User: The target is recombination protein RecR from Rhodopirellula baltica.

Target sequence: MSGHAGAVSDLVDQLSKLPGIGRKSAERLAFHLLRVHEDEALALASAIRRVRTDVRYCSVCYNLSETELCRICSDPKRDATRLCVVEQPRDLLSLDASGVYSGLYHVLLGRIAPLDGITPDQLTIDSLVERVRTGNFSEIIMATNPTVEGDGTSLYLSNLMQEFPVEITRLARGITSGSVLEYANREIIADALTGRQRL

Starting minibinder: MSGIKELTIRAKDEDGNPVGVLYVGYDEAEDKYVIFMFFQEDGGKKPSYPEQMKVTEEELEEIIEDVKENAKKLGIKLEE

However plausible, the structures and binding effects here are computed, not measured.

The first round is Q52→W. Binder Q52 lies against target P114 and L115, hydrogen-bonding to E149 and the L115 backbone. What happens?

Expert: The modelled interaction gets far weaker, and no reliable binding arrangement emerges. Tryptophan is probably too bulky for this spot.

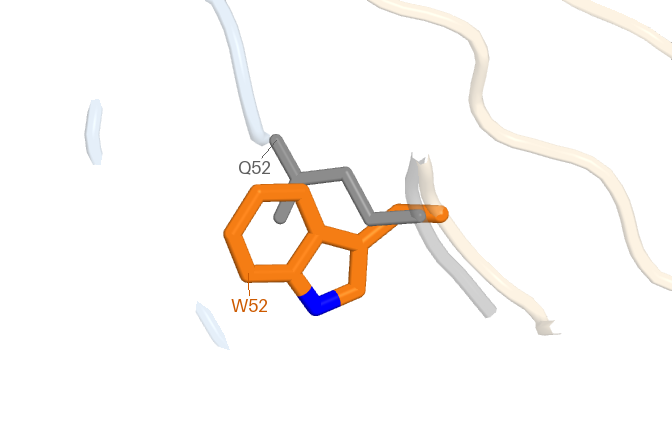
Q52→W, with the old binder overlaid on the new pose, the old side chain gray and the new orange; target residues, blue in other close-ups, are too distant to draw. Throughout, dashed lines are the polar contacts of just the one model drawn; the text follows the consensus of the predictions, so the two can differ.

User: What about F36→A? This binder ring on strand 3 rests on target I112 and G152.

Expert: It ranks far lower, and the binder cannot be placed with confidence. Target G152 has no side chain, so the ring likely fills a space that alanine leaves empty.

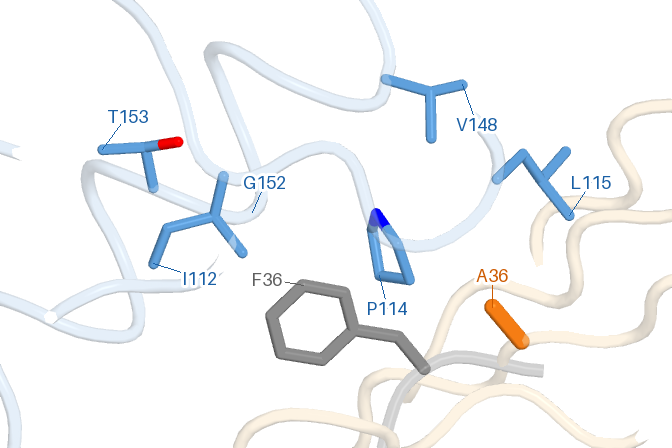
F36→A, with target I112, P114, L115, V148, G152 and T153.

User: And F36→V + F38→Y? Binder F38, on the same strand, contacts target L155, Y156 and N159.

Expert: This pair also ranks far below the start, with no dependable pose. Losing the ring at binder position 36 could be enough, but the tyrosine's effect cannot be separated out.

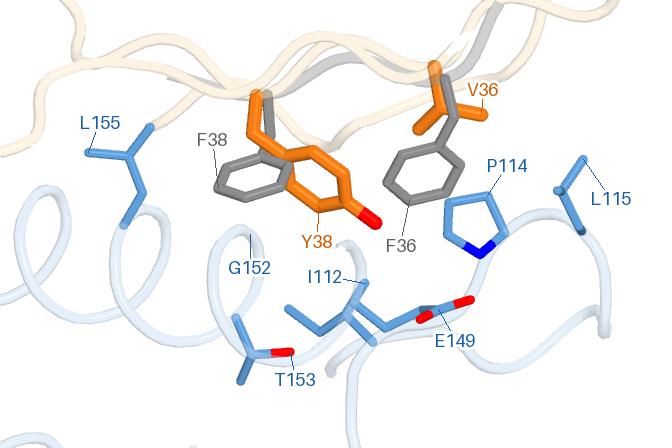
F36→V + F38→Y, with the old binder overlaid on the new pose near target I112, E149, G152 and L155.

User: Binder G25, on strand 2, only grazes target V148. How does G25→R fare?

Expert: The modelled interaction gets stronger, and this becomes the working design. The pose shifts, and arginine lies along target T147 and V148. It hydrogen-bonds to the target's S177 and the P146 and T147 backbone, and forms a salt bridge with D151, despite the like charge of R173 nearby. A long side chain seems to reach surface that glycine cannot.

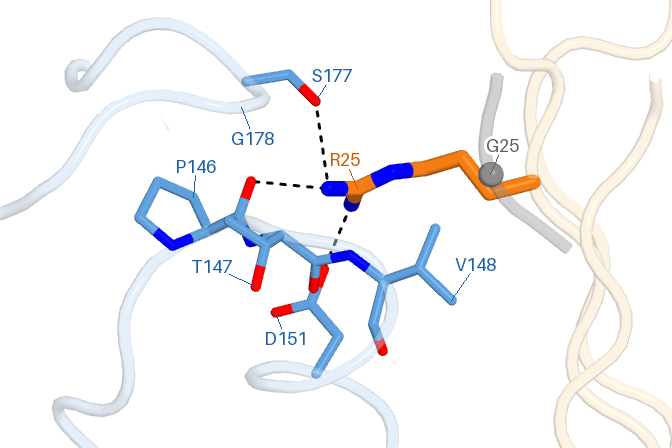
G25→R, with target P146, T147, V148, D151 and S177.

User: Next is P18→N + F38→H. Binder loop residue P18 touches target Q162, while F38 covers target L155, Y156 and N159.

Expert: The ranking hardly moves, so neither replacement is kept. Binder N18 has a backbone hydrogen bond with target Q162. Histidine retains target Y156 and N159, while binder V21 picks up target L155. Another flat ring may be an adequate substitute, though histidine is not tested alone.

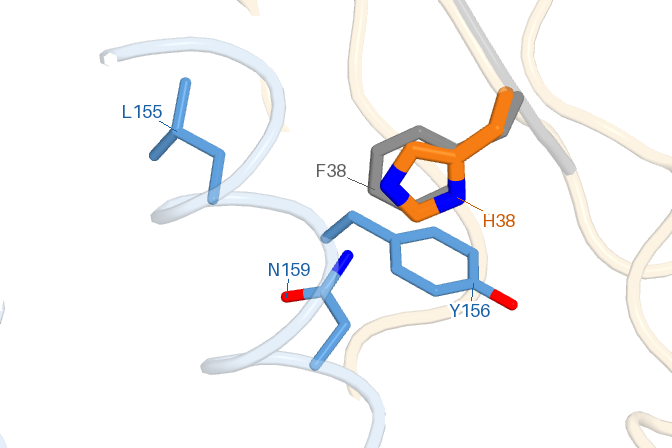
F38→H, with target L155, Y156 and N159.

User: What does F38→I do on that same target patch?

Expert: It ranks lower than the working design. Isoleucine meets target L155 and Y156 but misses N159, suggesting that a branched side chain fits this helix less well than a ring.

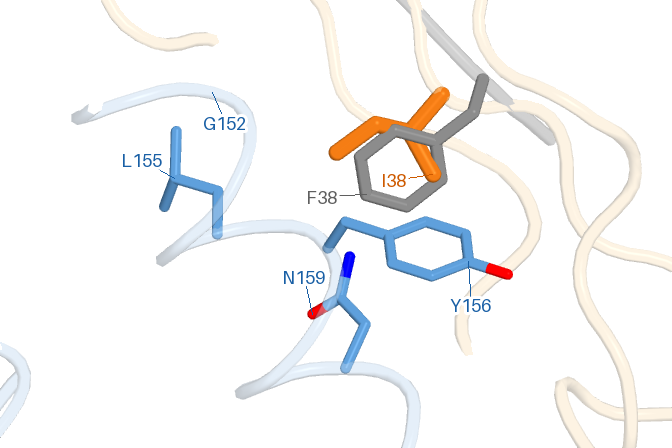
F38→I, with target G152, L155, Y156 and N159.

User: Binder S48 sits in a loop, just brushing target Y156. Does S48→T matter?

Expert: The modelled interaction is about as strong, and serine stays. Threonine also only brushes target Y156, so its extra methyl probably adds little. Elsewhere, binder K5 gains contact with target N185 and E187, while binder R25 loses its hydrogen bond to target S177.

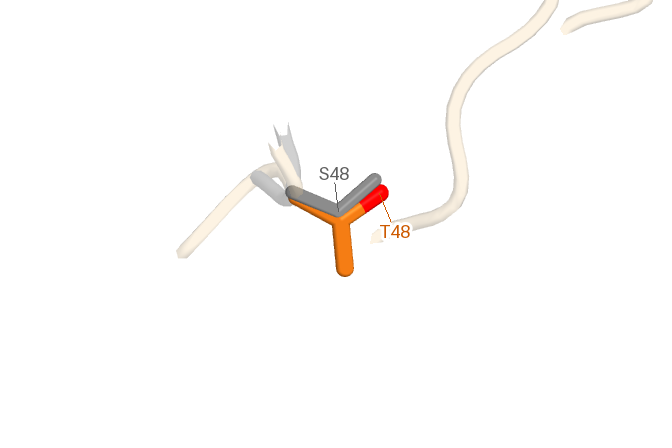
S48→T, with the old binder overlaid on the new pose and no target residue near enough to draw.

User: How about R25→M? The binder's arginine has its salt bridge to target D151, its hydrogen bonds, and packing against target T147 and V148.

Expert: The two rank about level, and the working design keeps arginine. Methionine preserves the packing without those polar bonds, which suggests that reach matters more than charge. Binder E6 also gains a salt bridge to target R170, which may compensate, while binder P18 leaves target Q162.

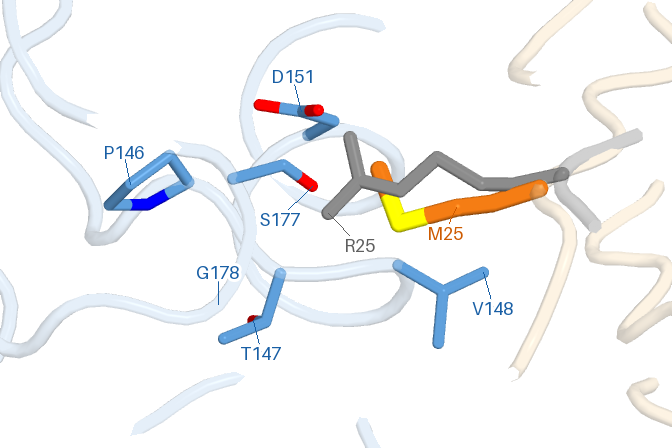
R25→M, with target P146, T147, V148, D151 and S177.

User: Binder F36 now touches target I112, P114 and G152. What follows from F36→S?

Expert: A far weaker modelled interaction, with no convincing placement of the binder. Small, polar serine presumably cannot replace the ring's broad hydrophobic surface.

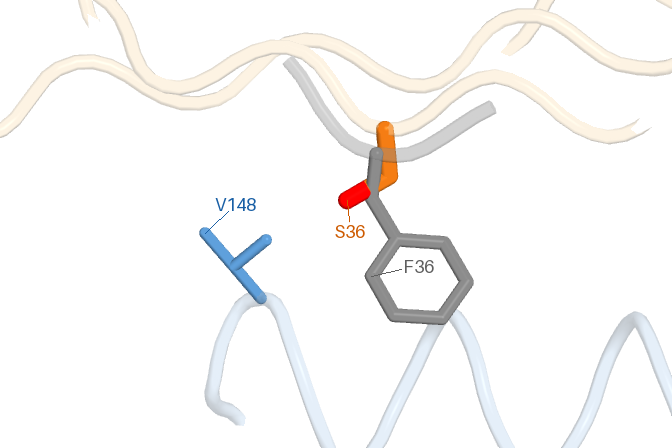
F36→S, with the old binder overlaid on the new pose beside target V148.

User: Consider K45→N + P47→M on binder strand 4. K45 skims target E163, and P47 nestles against target Y156 and L160.

Expert: The design ranks far lower, and its pose is uncertain. Proline's compact shape or backbone restraint may be important, but either replacement could be responsible.

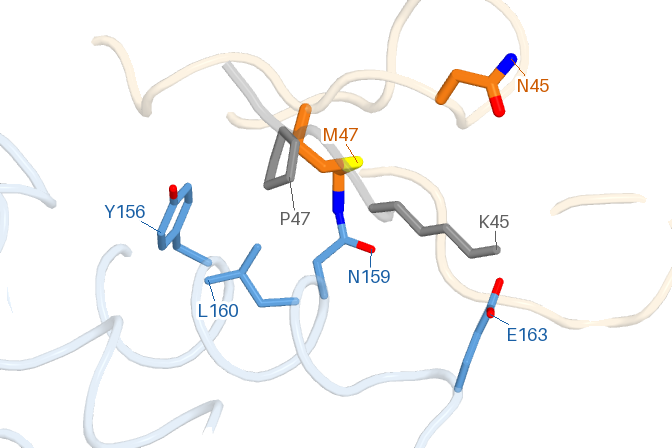
K45→N + P47→M, with target Y156, N159, L160 and E163.

User: Binder loop residue Y49 leans on target T119, P120 and D121. What comes of Y49→P?

Expert: The modelled interaction gets slightly stronger, and proline joins the working design. It makes no consistent target contact, so contacts do not explain the gain. It might stiffen the loop in a useful shape.

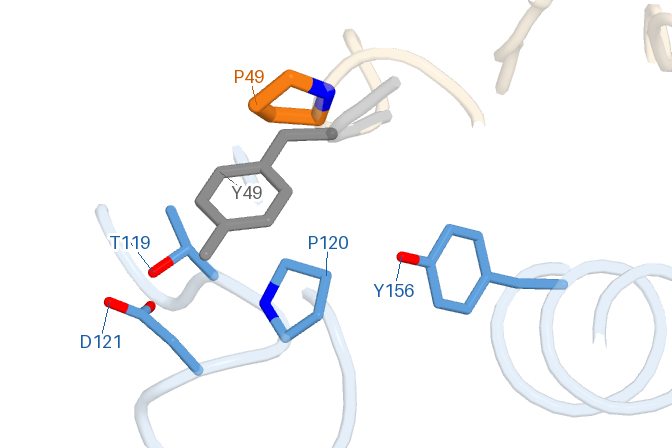
Y49→P, with target T119, P120, D121 and Y156.

User: And Q40→M + Q52→L? Binder Q40 has no lasting target contact, while Q52 touches target P114 and L115 and hydrogen-bonds to E149.

Expert: Together they rank slightly higher, and both carry forward. Methionine reaches target N159, and leucine fits against target P114, L115 and E149. Among other shifts, binder F36 trades target P114 for E149, and binder G44 gains a backbone hydrogen bond with target Q162. Added packing may outweigh glutamine's lost hydrogen bond, but neither replacement can be credited alone.

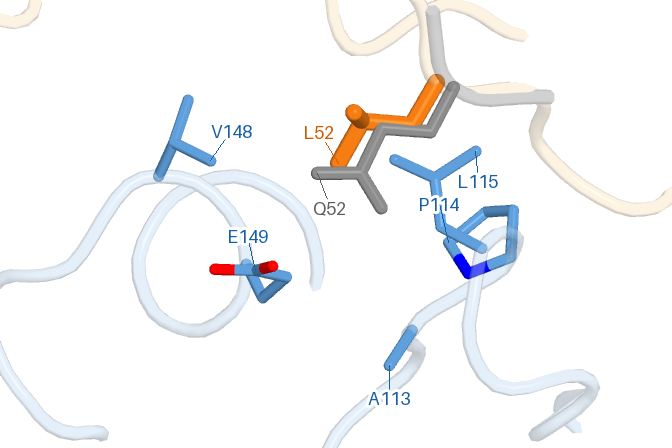
Q52→L, with target A113, P114, L115, V148 and E149.

User: This round is V34→A + E51→T. Binder V34 contacts target V148, and binder E51 scarcely reaches target P114.

Expert: The ranking is essentially unchanged, and the pair is not adopted. Alanine still meets target V148 and threonine remains peripheral, so neither original side chain appears essential.

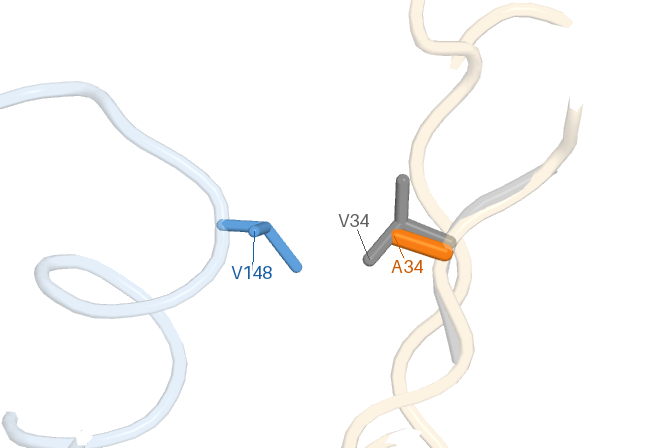
V34→A, with target V148.

User: What about R25→T, where the binder's arginine still engages target P146, T147, V148, D151 and S177?

Expert: The modelled interaction gets weaker. Threonine only grazes target V148, and binder M40 and G44 lose their contacts with target N159 and Q162. Since uncharged methionine holds level at this position, threonine's shortness is the likelier problem.

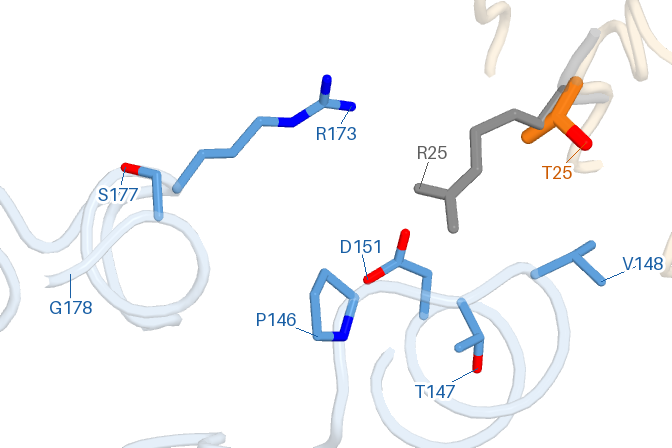
R25→T, with target P146, T147, V148, D151, R173 and S177.

User: How does S48→T do in the current working design, with the binder's serine still at the fringe of target Y156?

Expert: Again it ranks about the same and is left out. Threonine stays marginal, probably too far out to matter. Binder Y23 gains a hydrogen bond to target R173 as binder R25 loses its bond to target S177.

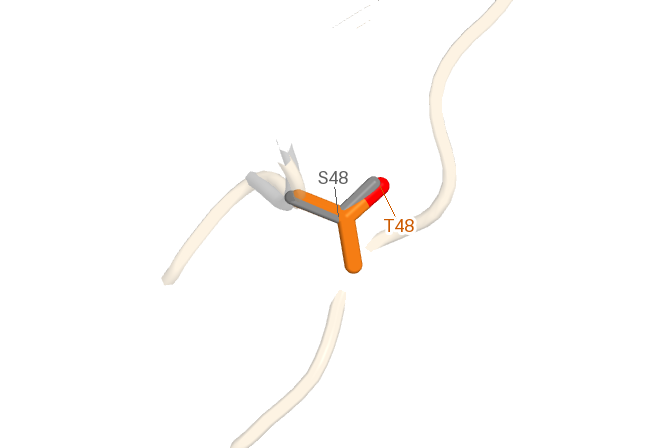
S48→T, with no target residue near enough to draw.

User: And F38→M, replacing the binder ring that covers target L155, Y156 and N159?

Expert: That ranks lower, so phenylalanine stays. Methionine touches the same residues, but a flexible chain may cover them less snugly than a flat ring. Nearby, binder Y23 trades packing against target V148 for a hydrogen bond to R173, and binder F36 loses target E149.

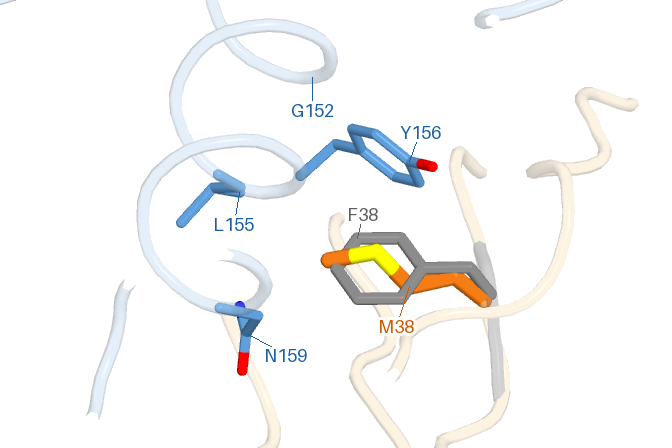
F38→M, with target G152, L155, Y156 and N159.

User: Which design ranks highest, and what does this target want from a binder?

Expert: The design carrying G25→R + Q40→M + Y49→P + Q52→L ranks far higher than the start, and its interface is confidently predicted.

Its sequence: MSGIKELTIRAKDEDGNPVGVLYVRYDEAEDKYVIFMFFMEDGGKKPSPPELMKVTEEELEEIIEDVKENAKKLGIKLEE

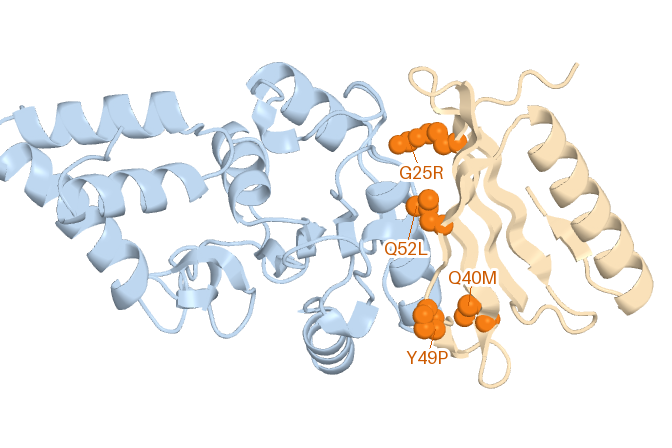
The whole final complex, with the target pale blue, the binder pale orange and side chains that differ from the start as orange spheres.

The predictions favor binder strands that lay largely hydrophobic side chains along the target's helical surface from V148 to L160 and the patch from I112 to L115. At binder position 36 they favor phenylalanine, over target I112 and G152. Position 38 appears to need a flat ring against target L155, Y156 and N159. Position 25 does best with a long side chain, arginine or methionine, that reaches target T147 and V148. Position 52 accepts medium-sized glutamine or leucine beside target P114 and L115.

Smaller predicted gains come from binder P49 and from M40 with L52. Binder K45 and P47 are best retained, given the cost of replacing them together. Binder E6, T8, Y23 and P50 also line the interface, but are untested.

The predictions disfavor small side chains at binder position 36, isoleucine or methionine at 38, short residues at 25, and tryptophan at 52.